Scientist: The target is a PEP-CTERM protein-sorting domain-containing protein from Methylomonas, and the site is a patch of its loops, helices and strand. The binder is a nanobody.

Target sequence: MFRKTLIASLLCLSTVEANAALSSGDLAFTSFNADEDGWSLVTFVDIAADSTIYFSDNEWDGSAFNSGESFHTWNTGLAGISAGTVIRFSSIDTDARTASFGTLSGSGSNFGISATSETIYAYLGSDINTPSTFLTGISSEGTANLTPAGLADGINAVVLTNSADYAEYIGARAGEVNFSDYRTQVNNAANWSILVGGAQEAQIPDTTSFSAVPVPGAVWLFGSALACFTAVGGRRKA

Starting nanobody: QVQLQESGGGLVQPGGSLRLSCAASGTISRLTTGGWYRQAPGKERELVASIFSDGYTAYAESVEGRFTISRDNVKNTLYLQMNSLKPEDTAMYYCRDLDNLSWGQGTQVTVSS

Predicted structure:
């Protein structure tokens, strides 16, 4: 009874603080499968319950998406998603589409993802055609379709080689102090395994969660840790 | 609704420095995630530097070590300190709130020998 009540209180405090909207670079792709079809994401921040995130493989020119491809809508589910979680999106081109957290729905034509010349965005918006914030992107066709979305290779998006049947981040998932310290590592194609050709639909991406070992609130206090210890004497739990 | 106003551009000799400012005016936007872009004549607009809500900063390879992005949360102002300027840095510089699709009007930076 006591331990469960205490844990619930801590979780409630965490979920209240997760009311902040997601921002550009808070997510990153961790896999891409043009044969399955699917992808995966990591989040570097807590995601609030009942968040709506859109995906598009229609290209954004700065004002509008083009047409002829598909959109997906991800509802993150009734519980929040913790920072470091990897979310797998499977069979995105069929009615069997799923997300490992929450639900995934599709609209438009159910087209397969191409191994070549493909850009996928993850974004917030008032609807699928009205983006407000591009969270991240993955592209096998260079940067031209990323820049109009406020996305840049190695920063808040990743550019793969043009001809990626299956690609997956193979770098570190542990050892950093902050989850955001992984952002440039995950968005660096040099840290990916990229498979060209072959039948890749059976590949299962690594969904191992990322972990961070935060330095206690003293990261800012590296030069002022003594002042913090002096003030901590007044910090008692009631 | 966000309105962004860049300032601090100008003409400078190679090796010189400039500091660009971007002031946000509006009801709720504070440039918590923001970026500086540039566009040289005949080239596409490119992201130069970004600062994220957690304070993380990232830079294009061409400017890393020379440019520094920073933010003043009280003034809702984004800065770009540009040091060791090169002729290749000549461009129109734009700030952007990356949490909406807002652009500034731009400020010209010209580095000429």
């Amino acid at each position: 009874m006591f331990r469960k009540t205490l844990i619930a209180s801590l979780l409630c405090l965490s979920t209240v603080e997760a009311n902040a909207a997601l921002s550009s670079g808070d997510l990153a792709f961790t896999s891409f499968n043009a044969d399955e079809d699917g992808w995966s994401l990591v989040t570097f921040v807590d995601i609030a319950a009942d968040s709506t995130i859109y995906f598009s493989d229609n290209e954004w020119d700065g004002s509008a998406f083009n047409s002829g491809e598909s959109f997906h809508t991800w509802n993150t589910g009734l519980a929040g998603i913790s920072a470091g979680t990897v979310i797998r999106f499977s069979s995105i081109d069929t009615d069997a589409r799923t997300a490992s957290f929450g639900t995934l729905s599709g609209s438009g034509s159910n087209f397969g993802i191409s191994a070549t010349s493909e850009t996928i965005y993850a974004y917030l918006g008032s609807d699928i055609n009205t983006p407000s914030t591009f969270l991240t992107g993955i592209s096998s066709e260079g940067t031209a379709n990323l820049t109009p979305a406020g996305l840049a290779d190695g920063i808040n998006a990743v550019v793969l080689t043009n001809s990626a049947d299956y690609a997956e981040y193979i770098g570190a998932r542990a050892g950093e102090v902050n989850f955001s310290d992984y952002r440039t590592q995950v968005n660096n194609a040099a840290n990916w395994s990229i498979l060209v050709g072959g039948a890749q639909e059976a590949q299962i991406p690594d969904t191992t969660s990322f972990s961070a070992v935060p330095v206690p609130g003293a990261v800012w206090l590296f030069g002022s840790a003594l002042a913090c210890f002096t003030a901590v004497g007044g910090r008692r739990k009631a | 609704q966000v309105q962004l106003q860049e300032s601090g551009g100008g003409l400078v000799q190679p090796g010189g420095s400039l500091r660009l400012s971007c002031a946000a005016s509006g009801t709720i936007s504070r440039l918590t995630t923001g970026g500086w872009y540039r566009q040289a004549p005949g080239k596409e607009r490119e992201l130069v530097a970004s600062i994220f809500s957690d304070g993380y900063t990232a830079y294009a390879e061409s400017v890393e070590g020379r440019f520094t992005i920073s933010r003043d949360n009280v003034k809702n102002t984004l800065y770009l300190q540009m040091n060791s300027l090169k002729p290749e840095d000549t461009a129109m510089y734009y700030c952007r709130d990356l949490d909406n699709l807002s652009w500034g009007q731009g400020t010209q930076v010209t580095v000429s020998s």

How do they meet?

Colleague: Structures and binding effects here are computed estimates, untested by experiment. Numbering runs sequentially along each chain. The nanobody's CDR2 faces target S24, I155 and the helix carrying R183, which forms a salt bridge with binder D54. CDR3 lies against target S23, S24, G150 and the P131–F134 strand.

Scientist: What do Y59V in CDR2 and N100D and L101T in CDR3 do?

Colleague: Predicted binding is improved, making this design the baseline. T101 keeps leucine's contacts with target P131 and F134 and adds W60 and S132, while D100 forms a backbone-to-backbone hydrogen bond with target S132. Position 59 stays off the target, and binder Y56 loses its hydrogen bond to target T184. The smaller threonine may let CDR3 settle closer, though no edit is isolated.

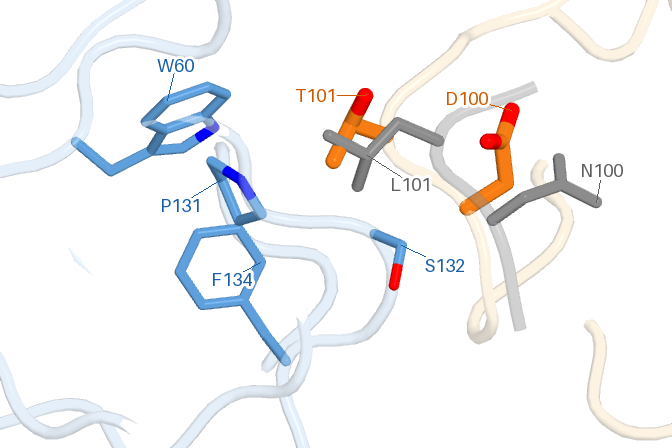
L101T and N100D, with old side chains gray, new ones orange, and target W60, P131, S132 and F134 blue. Here and below, any dashes link polar atoms that lie close in one sampled model; some don't hold up in repeat predictions, and the text doesn't count them.

Scientist: And T33A in CDR1 with D99N in CDR3?

Colleague: The pair comes out ahead in the prediction and is kept. A33 only grazes target S23, where threonine also grazed S24. N99, shaped like aspartate but neutral, preserves the hydrogen bonds to target S23, T133 and the S24 backbone. These contacts don't explain the gain.

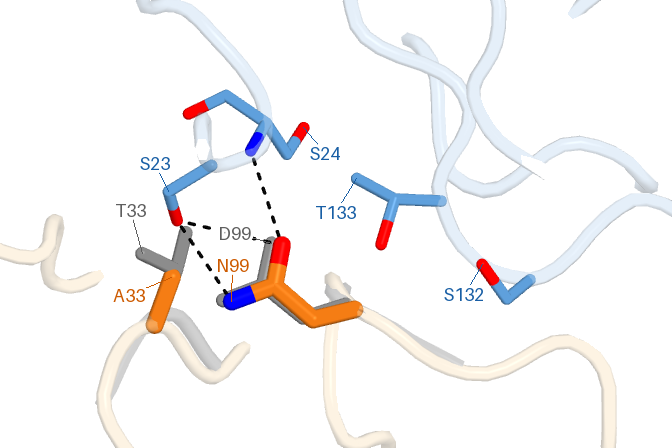
D99N and T33A beside target S23, S24, S132 and T133.

Scientist: What about S53L in CDR2?

Colleague: It is predicted to be very damaging, so serine stays. Serine brushes target S23 and D26, whereas leucine finds no lasting contact. A bulky hydrophobic group probably suits this polar edge poorly.

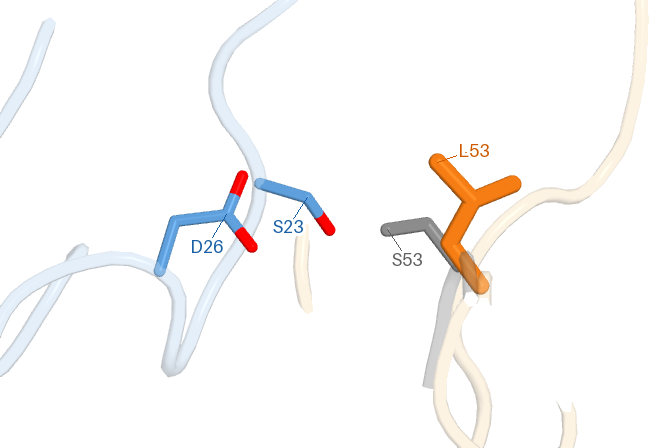
S53L near target S23 and D26.

Scientist: How does Y56D, also in CDR2, fare?

Colleague: Predicted binding is essentially unchanged, and the baseline keeps tyrosine. Packing against target T184 gives way to a salt bridge with target R183, and binder L98 reaches target S24. The gains may simply offset the loss.

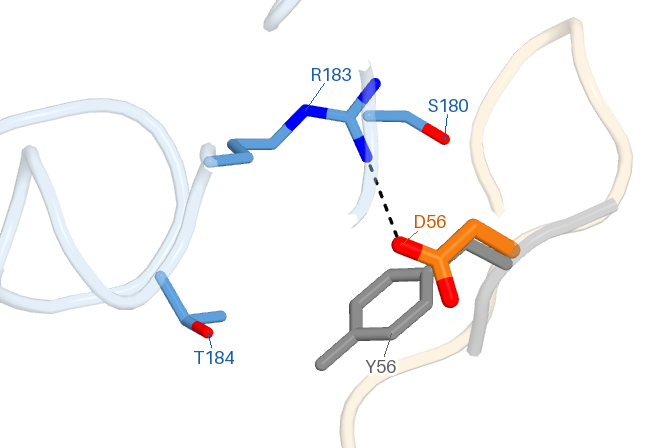
Y56D with target S180, R183 and T184.

Scientist: What happens with R96A and T101Q in CDR3?

Colleague: Predicted affinity decreases sharply, and both are dropped. Alanine loses arginine's hydrogen bond to the target's P148 backbone and its contact with G150. Q101 bonds to the target's A149 backbone and keeps F134, but leaves W60, P131 and S132. Binder D100 also loses its backbone bond, and framework Y37 its contact with target T147. Either edit could be loosening the loop.

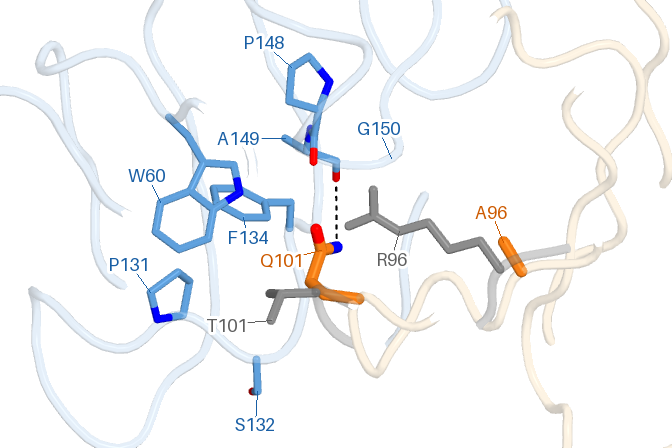
T101Q and R96A among target W60, P131, S132, F134 and P148–G150.

Scientist: Suppose V59Y and N99D restore those starting residues?

Colleague: The calculation favors that design, which becomes the baseline. Position 59 remains out of contact, D99 bonds as asparagine did, and binder T101 loses its contact with target F134, so the contacts offer no clear reason. Both aspartate and asparagine appear to fit at 99.

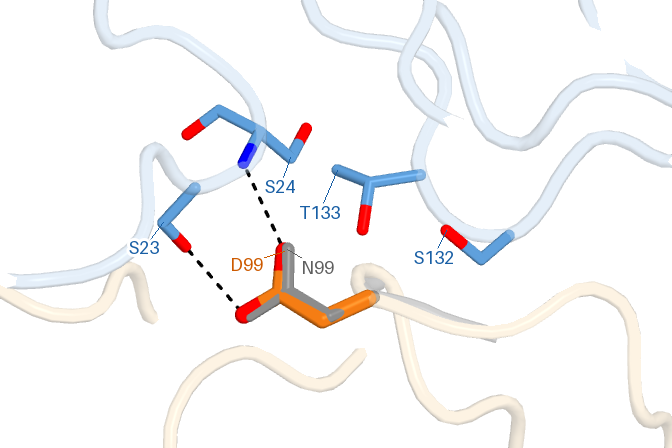
N99D beside target S23, S24, S132 and T133.

Scientist: And F52Y with A58L in CDR2?

Colleague: They come out far behind in the prediction and are discarded. F52 rests against target S24, I155 and N156, but tyrosine retains only I155. L58 keeps target I155 and adds T184, and binder T101 regains target F134. The added hydroxyl, the larger leucine or both may crowd the surface around I155.

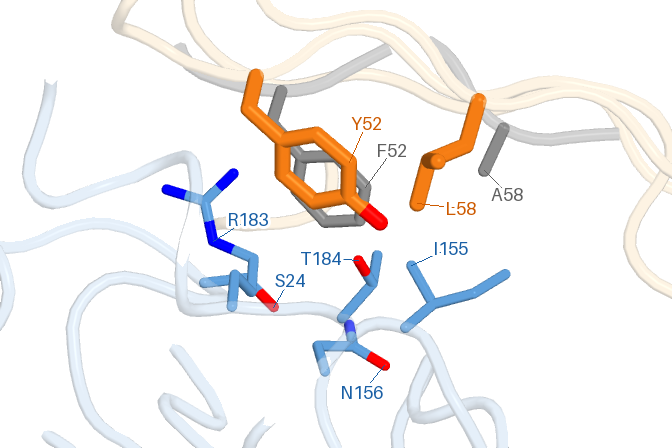
F52Y and A58L with target S24, I155, N156, R183 and T184.

Scientist: What does F52M do alone?

Colleague: Predicted affinity increases, and methionine joins the baseline. It touches target S24, I155 and N156, just as phenylalanine does. With the partners unchanged, a plausible inference is that a flexible hydrophobic chain fits them better than a rigid ring.

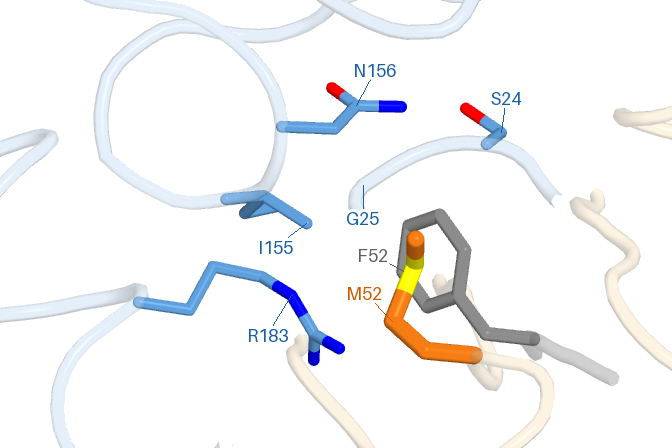
F52M against target S24, G25, I155, N156 and R183.

Scientist: How about M52W with D99Q?

Colleague: The calculation strongly disfavors them, so the baseline holds. The nanobody cannot be placed reliably, leaving the new contacts unknown. Tryptophan may be too large for methionine's place by target I155, or glutamine too long for aspartate's hydrogen bonds.

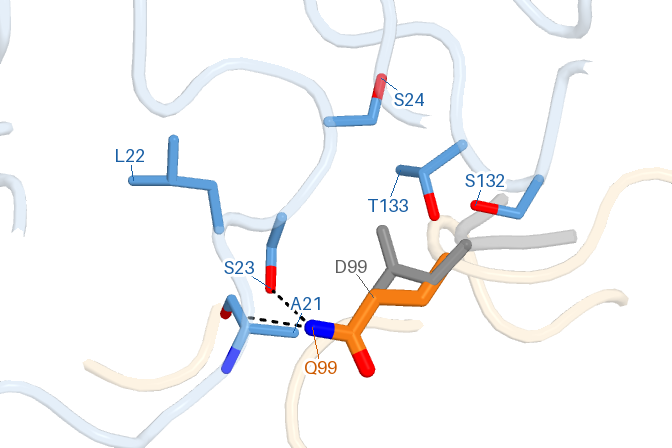
D99Q near target A21–S24, S132 and T133.

Scientist: What of I28E in CDR1 with L98T and D99T in CDR3?

Colleague: Predicted binding is greatly reduced, and none is kept. In the baseline, I28 is off the interface, L98 covers target G150, and D99 bonds to target S23, S24 and T133. The edited complex is too uncertain to read, but short, branched threonines might fail to reproduce those CDR3 contacts.

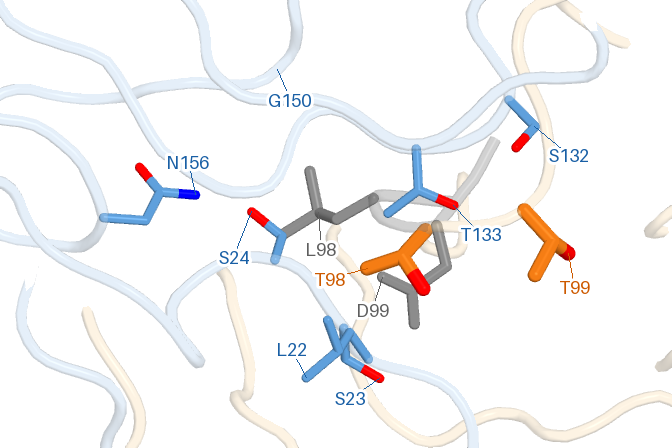
D99T and L98T with target S23, S24, T133 and G150.

Scientist: And S50F in CDR2 with D99A?

Colleague: This design falls far behind in the prediction and is set aside. F50 presses against target I155, which serine only skims, and binder L98 gains target S24. However, A99 loses aspartate's hydrogen bonds and merely brushes target S132 and T133. Extra packing may not repay that loss, though F50 could itself be harmful.

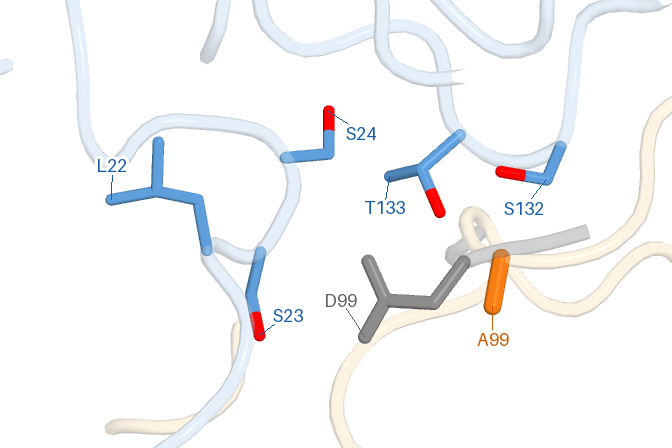
D99A beside target L22–S24, S132 and T133.

Scientist: What about D99P by itself?

Colleague: It is predicted to be severely damaging, so aspartate remains. No dependable binding arrangement emerges. Proline has neither a polar side chain nor a backbone NH, and it constrains the loop, so it probably cannot sustain the bonds to target S23, S24 and T133.

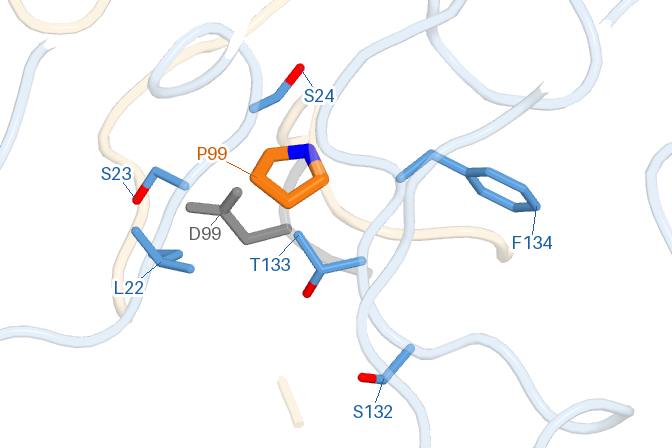
D99P near target L22–S24 and S132–F134.

Scientist: Suppose M52F and T101L bring back those original side chains?

Colleague: Predicted affinity decreases steeply, and the baseline stands. F52 has methionine's partners, while L101 touches target W60, P131 and F134 but loses S132. The earlier single edit suggests that giving up methionine costs something, and losing a small polar residue beside the strand may add to it.

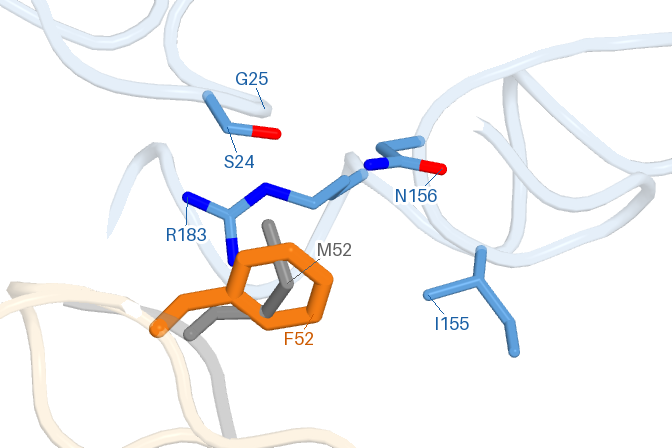
M52F against target S24, G25, I155, N156 and R183.

Scientist: How does T32K in CDR1 fare?

Colleague: It is predicted to be tolerated, with no real gain, so threonine stays. Neither residue holds a persistent contact with the target, which may be why the added charge matters little.

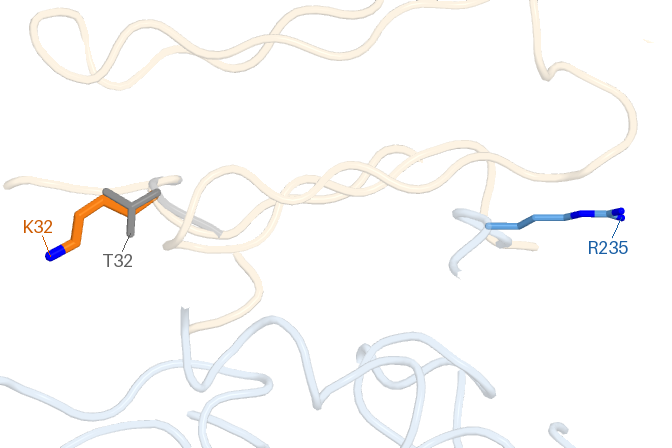
T32K with target R235.

Scientist: And Y56F, L98F and D99Y together?

Colleague: They are heavily disfavored by the calculation and not adopted. The model gives no trustworthy placement, so the fate of the old contacts with target T184, G150, S23, S24 and T133 is unclear. Y56F removes only a hydroxyl, whereas adjacent rings at 98 and 99 might overfill the space under CDR3.

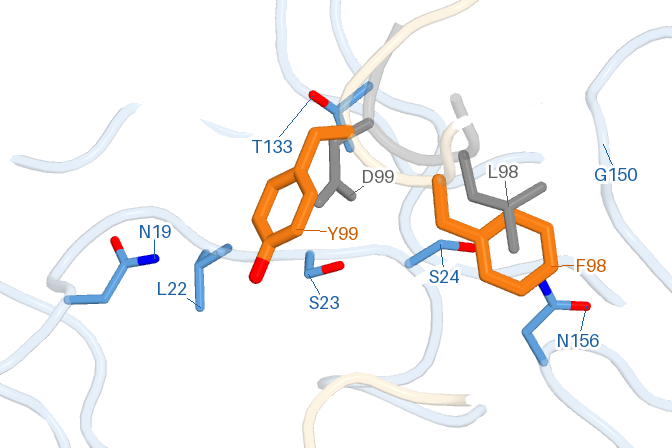
D99Y and L98F among target S23, S24, T133 and G150.

Scientist: What do S50A and D99S do?

Colleague: Predicted binding is reduced, and neither is carried forward. A50 loses serine's faint contact with target I155. S99 keeps the backbone hydrogen bond to target T133 but loses those to S23 and S24, perhaps because it is too short.

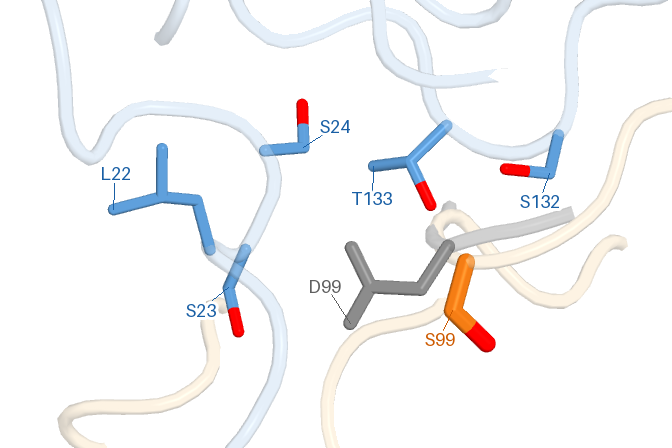
D99S beside target L22–S24, S132 and T133.

Scientist: Which design is best overall?

Colleague: The baseline established by F52M, which also carries T33A, N100D and L101T. Its predicted binding is far better than the starting nanobody's, and its interface is modeled with confidence.

Its sequence: QVQLQESGGGLVQPGGSLRLSCAASGTISRLTAGGWYRQAPGKERELVASIMSDGYTAYAESVEGRFTISRDNVKNTLYLQMNSLKPEDTAMYYCRDLDDTSWGQGTQVTVSS

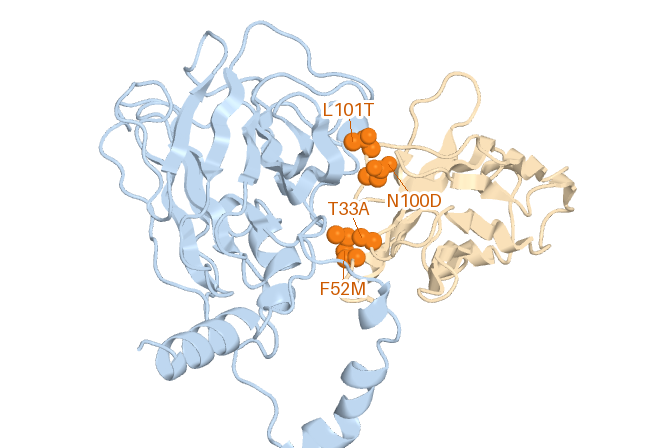
The whole final complex, with the target pale blue, the binder pale orange, and side chains that differ from the start as orange spheres.

Scientist: So what does this target want from a binder?

Colleague: In CDR3, the predictions favor a compact hydrogen-bonding residue at 99, aspartate or possibly asparagine, facing target S23, S24 and T133. They also favor small, polar T101 against target W60 and the strand, alongside D100's backbone bond to target S132. The long R96 reaches the target's P148 backbone and hydrophobic L98 covers target G150, although positions 96, 98, 100 and 101 are never edited alone.

In CDR2, they favor flexible, hydrophobic M52 beside target I155, with small residues retained at 53 and 58. Acidic D54 pairs with target R183, and position 56 accepts tyrosine or aspartate.

The predictions argue against leucine at 53 and proline at 99. With less certainty, because those edits come in combinations, they also discourage tyrosine or tryptophan at 52, trimming R96, and anything at 99 that abandons aspartate's shape and hydrogen bonds.